Client: The target is Elongin-B, with this sequence: MDVFLMIRRQKTTIFTDAKENTTVAELKRMIEGILKVQPVDQRLYNQDNDVMEDDSTLQDYGVTVSTAKAQAPAQLGLTFRNEVGDFETLDMTPYSAPPDLPEVMKNQEASNGQEQVA

The starting minibinder is: GSSEEEEIEEVVRLVRSAIDELRENYRENIGKEVEVEEGGITARARAYLDEDDPDIENLRFIIAVDGENVEEFLERLRQ

Consultant: All structures and binding effects here are computed predictions, not measurements.

Client: The first trial mutates the binder with V65Q. What happens?

Consultant: Predicted binding is sharply reduced. V65, in the binder's third strand, pairs backbone to backbone with target T13, but the variant has no reliable pose. Valine's branched, nonpolar side chain may support that strand better than glutamine.

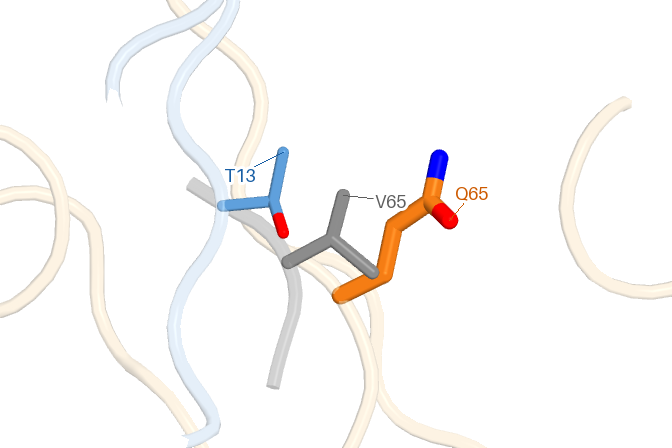
V65Q beside target T13, with the old side chain gray, the new one orange and target residues blue. These views use one predicted model apiece and draw its polar contacts as dashes; the text follows the consensus of the predictions, so the two can differ.

Client: What about V12F, R44F, F61Q and V65H together?

Consultant: They are far inferior by the score, and no dependable complex emerges. V12 has no steady target contact, whereas R44, F61 and V65 hydrogen-bond to target I34, T16 and T13, respectively. No single mutation can be blamed.

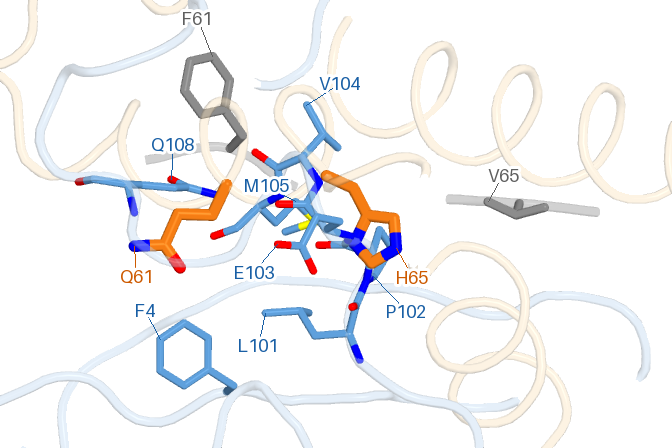
F61Q and V65H, with target F4, L101 to M105 and Q108.

Client: And E33T?

Consultant: It is expected to help, and joins the running best. The loop glutamate rests on target I34 and forms a salt bridge with target K36, while threonine only grazes them. Binder E71 gains a hydrogen bond to the backbone of target S96, though the local contacts don't explain the benefit.

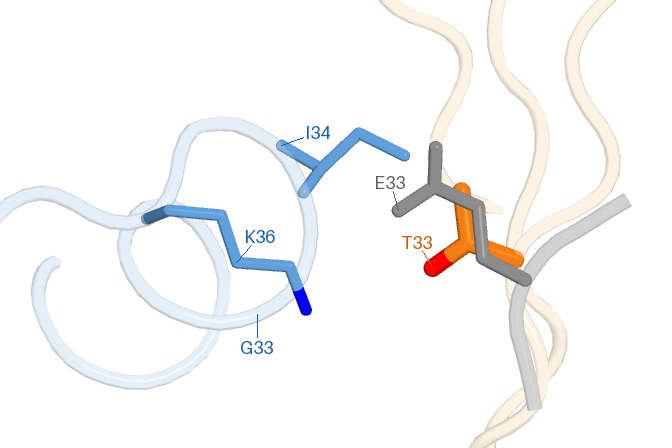
E33T with target G33, I34 and K36.

Client: How does G67T fare?

Consultant: Predicted binding is improved, so it stays. This loop position keeps its backbone bond to target K11, but the pose shifts. Contacts with target V104 and M105 go, while V70 and F73 in the binder's second helix settle on target F15. Threonine may restrict the loop in a way that favors this packing.

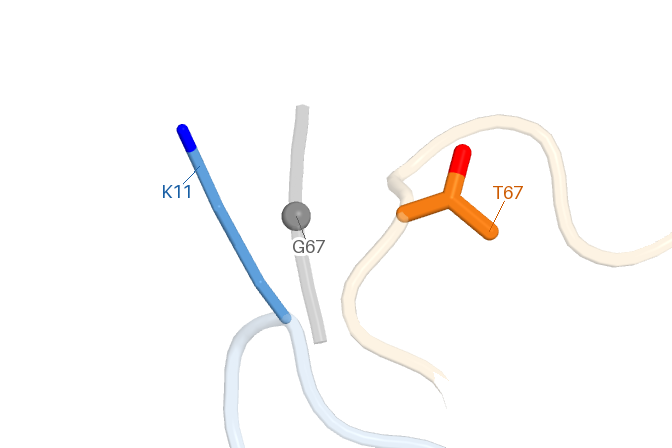
G67T beside target K11.

Client: What does V65N do?

Consultant: It is predicted to impair binding severely. Asparagine keeps the backbone pairing with target T13 and even adds a hydrogen bond there. As with glutamine, the likely cost is replacing a nonpolar residue well suited to a strand.

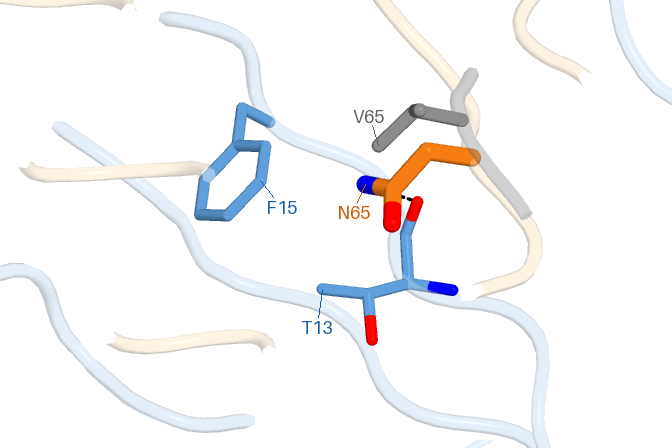
V65N with target T13 and F15.

Client: What about F61A?

Consultant: It is inferior to the running best by the score. The third strand loses a backbone hydrogen bond to target T16, and binder V70 leaves target F15, outweighing a new salt bridge from binder D50 to target K19. The ring may help hold the strand in place.

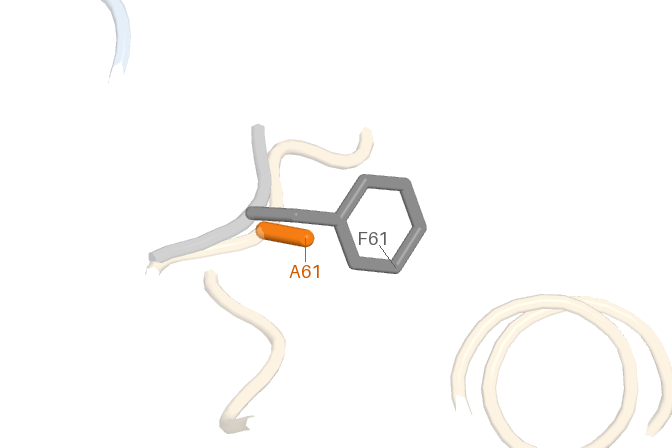
F61A, with no target residue near enough to draw.

Client: And I63F?

Consultant: That is expected to hurt. The backbone still pairs with target F15, and the new ring lies against it, but binder V70 loses target T13 and F15. The D50 salt bridge appears again. The larger side chain perhaps crowds out the helix.

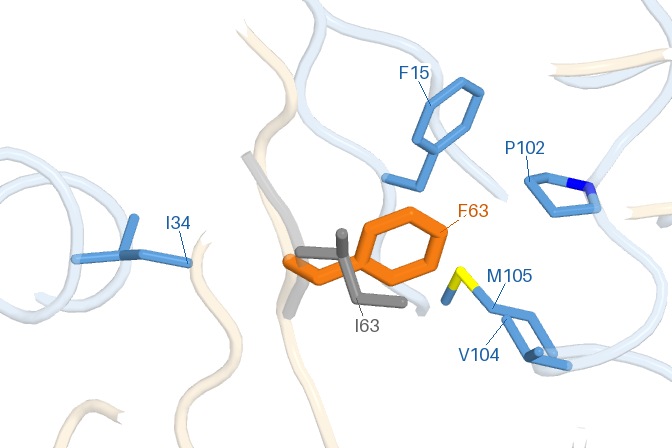
I63F with target F15, I34, P102, V104 and M105.

Client: What comes of R46L, R60I, I62V and E68R?

Consultant: Predicted binding is greatly reduced, with no trustworthy pose. Beforehand, R46 bonds to the backbone of target G33, R60 pairs with target E26, and E68 touches target K11. I62 fills a largely nonpolar patch formed by target I14, T16, M30 and I34. Losing a charge pair while shrinking that side chain could matter, but the effects are inseparable.

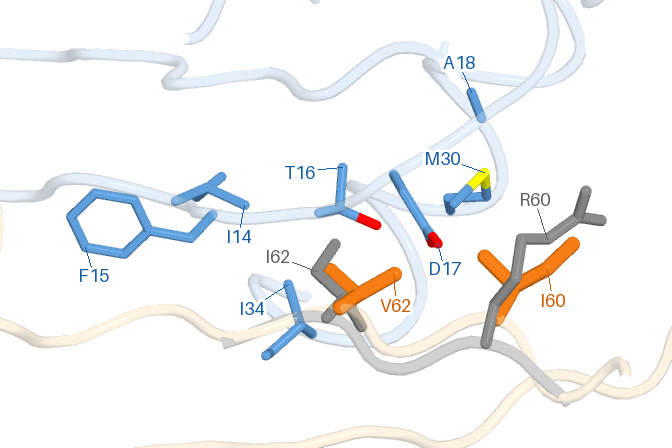
I62V and R60I, with target I14 to A18, M30 and I34.

Client: How about A45K?

Consultant: It is far inferior by the score. Both residues at this second-strand position hardly reach target I34, yet the pose moves: binder R46 comes off target I34, and binder V70 off target T13 and F15. A long, charged side chain may fit poorly here.

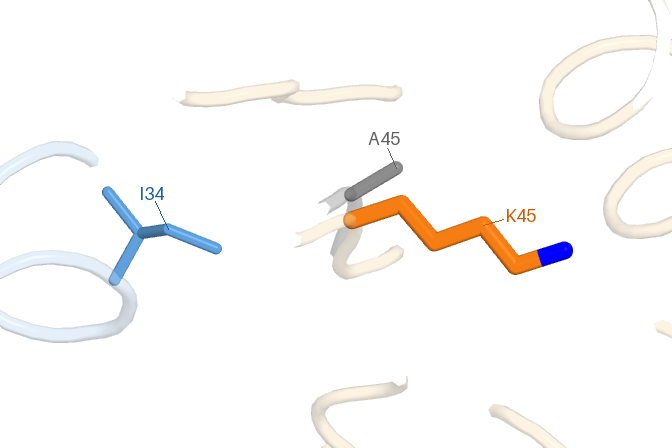
A45K near target I34.

Client: And D66K?

Consultant: It is predicted to impair binding. The loop aspartate hydrogen-bonds to target T12, whereas lysine just leans on target K11, itself positively charged. Binder V70 and F73 also lose target F15, so that short polar link may help position the following helix.

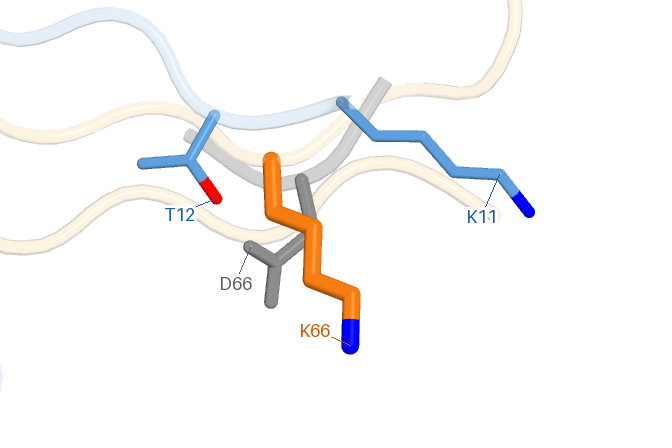
D66K with target K11 and T12.

Client: What do A45T, R46V and E71F do together?

Consultant: They are superior by the score, and all three carry forward. T45 remains marginal to the interface. V46 gives up a hydrogen bond but keeps contact with target I34 and removes a positive charge near target K36. In the second helix, F71 adds target M6 to the existing contact with target Y95. Less repulsion and more nonpolar packing plausibly offset a few losses elsewhere, though no mutation earns individual credit.

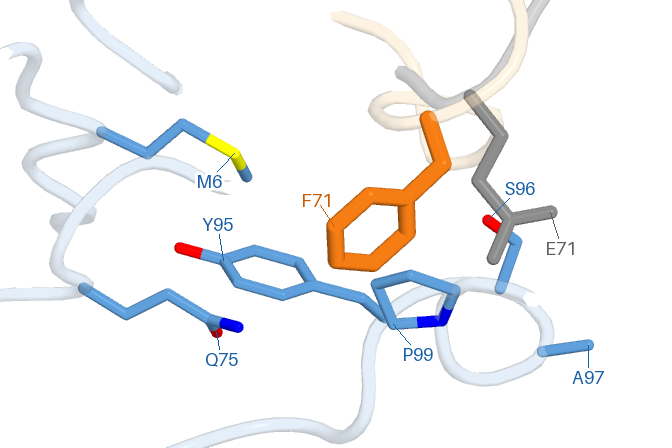
E71F with target M6, Q75, Y95, S96, A97 and P99.

Client: What about E68D, F71E and R78L?

Consultant: Predicted binding is essentially unchanged, so the running best stands. Position 68 loses its bonds to target S96, and position 71 loses target M6 and Y95. At the second helix's end, R78 touches target F4 and bonds to target A70, while leucine rests on target A70 and Q71. Either these contacts matter little or the changes cancel.

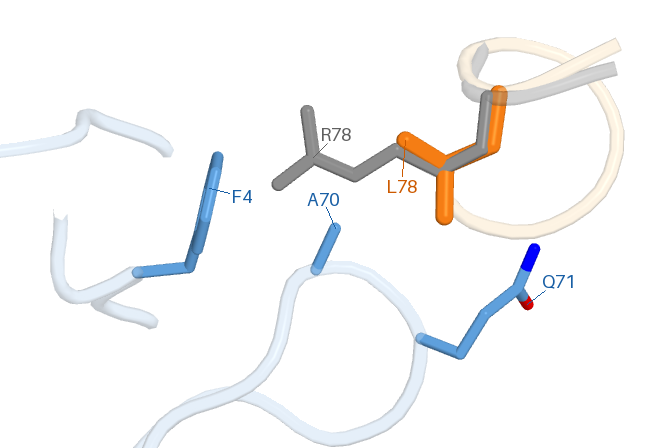
R78L with target F4, A70 and Q71.

Client: And D20R, V36A, I62L and R78L?

Consultant: This set is expected to help, and becomes the running best. Positions 20 and 36 have no lasting target contact before or after, and L78 sits as in the previous trial. L62 reaches target I14, which isoleucine no longer touches, while keeping target T16, M30 and I34. Binder D50 also pairs with target K19. Fuller packing is a plausible reason, but I62L is not isolated.

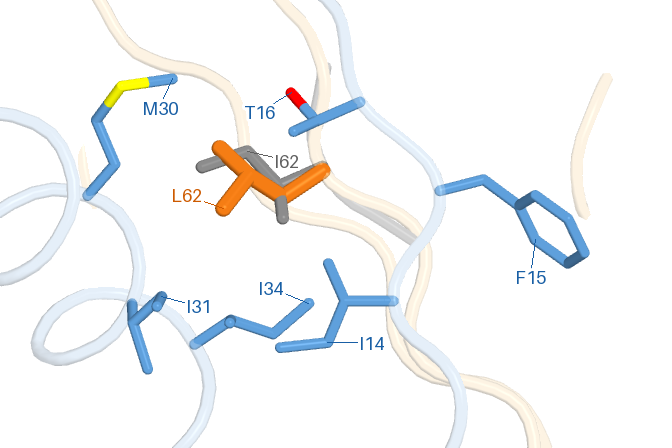
I62L with target I14, F15, T16, M30, I31 and I34.

Client: How do E51F, L62E and L78F fare?

Consultant: They are predicted to impair binding heavily. Loop residue 51 loses its salt bridge to target R29, and F78 scarcely meets target A70. E62 loses target I14 and T16 and brings a charge against nonpolar target M30 and I34, which is probably costly, although all three may contribute.

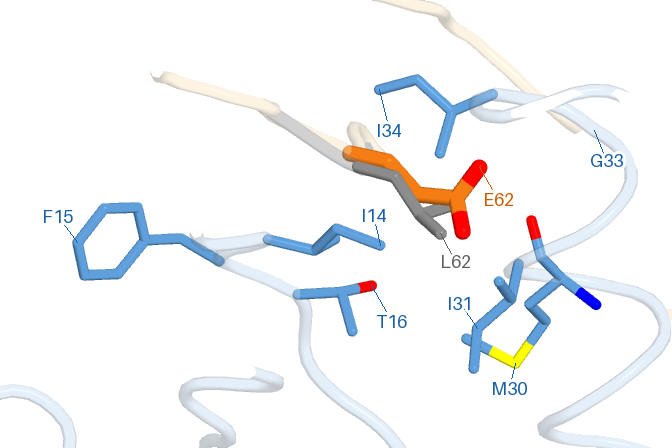
L62E with target I14 to T16, M30, I31, G33 and I34.

Client: What about N58W?

Consultant: It is expected to hurt badly. This loop asparagine only brushes target K19, yet tryptophan leaves no credible pose. The contacts don't explain it, though the bulk might distort the loop.

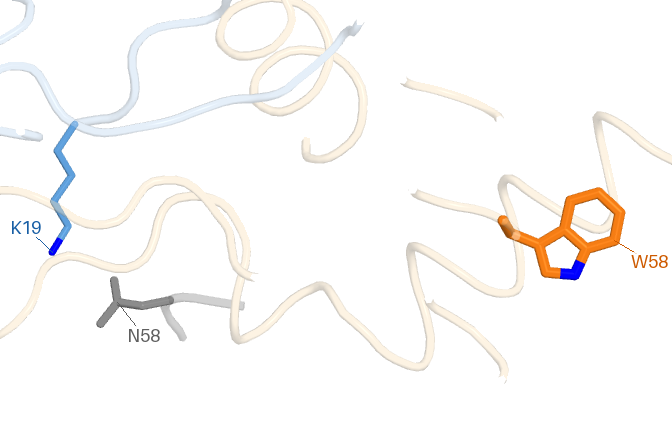
N58W near target K19.

Client: And D50K, E51N, L62M and I63V?

Consultant: Predicted binding is reduced. K50 turns attraction to target K19 into likely repulsion, N51 loses the salt bridge to target R29, and M62 misses target I14. V63 retains its backbone pairing with target F15. Binder Y48 trades target E26 for bonds to target T16 and D17, apparently without making up for the combined losses.

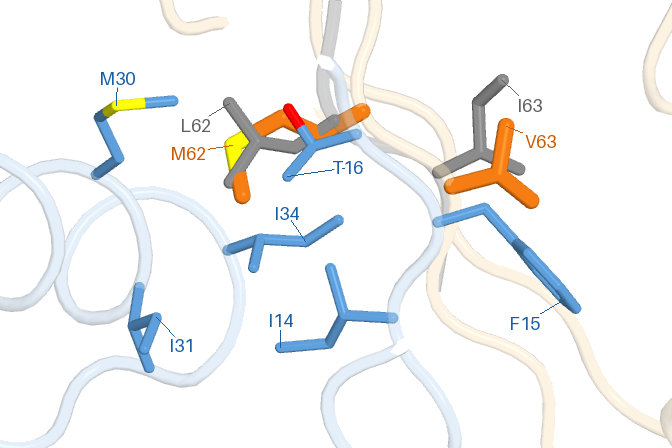
L62M and I63V, with target I14 to T16, M30, I31 and I34.

Client: What does V46I do?

Consultant: It is about level by the score and is not kept. Both side chains lie against target G33 and I34, so the extra carbon seems to add little.

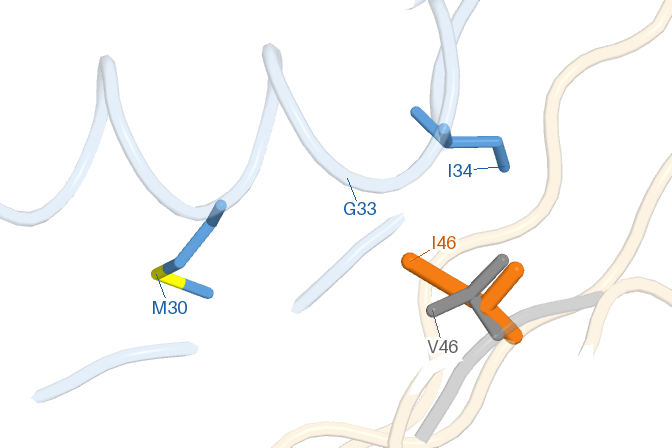
V46I with target M30, G33 and I34.

Client: Which design is best overall?

Consultant: The one carrying D20R, E33T, V36A, A45T, R46V, I62L, G67T, E71F and R78L. It is far superior to the start by the score, and its interface is confidently predicted. Its sequence is: GSSEEEEIEEVVRLVRSAIRELRENYRENIGKTVEAEEGGITARTVAYLDEDDPDIENLRFLIAVDTENVFEFLERLLQ

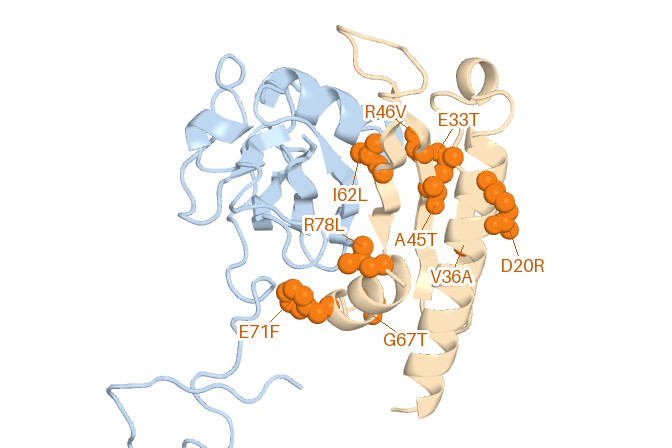
The whole final complex, with the target pale blue, the binder pale orange and side chains that differ from the start as orange spheres.

Client: So what does this target want from a binder?

Consultant: The predictions favor a strand that pairs with target T13 to T16, with phenylalanine at binder position 61, isoleucine at 63 and valine at 65. They favor nonpolar cover for target I14, M30 and I34, supplied by leucine at 62 with help from A64 and valine or isoleucine at 46. Binder V70, F73 and L74 form a second nonpolar surface over target T13 and F15, and threonine at 67 appears to help seat it.

Around the edge, the best design matches charges, with binder D50 facing target K19, E51 facing target R29, and R60 facing target D2 and D17. Binder D66 hydrogen-bonds to target T12.

The predictions disfavor polar residues at 65, lysine at 45 or 66, alanine at 61, bulky rings at 58 or 63, and probably charge at 62. An extra contact is not expected to help if it comes at the expense of the strand or the packing around it.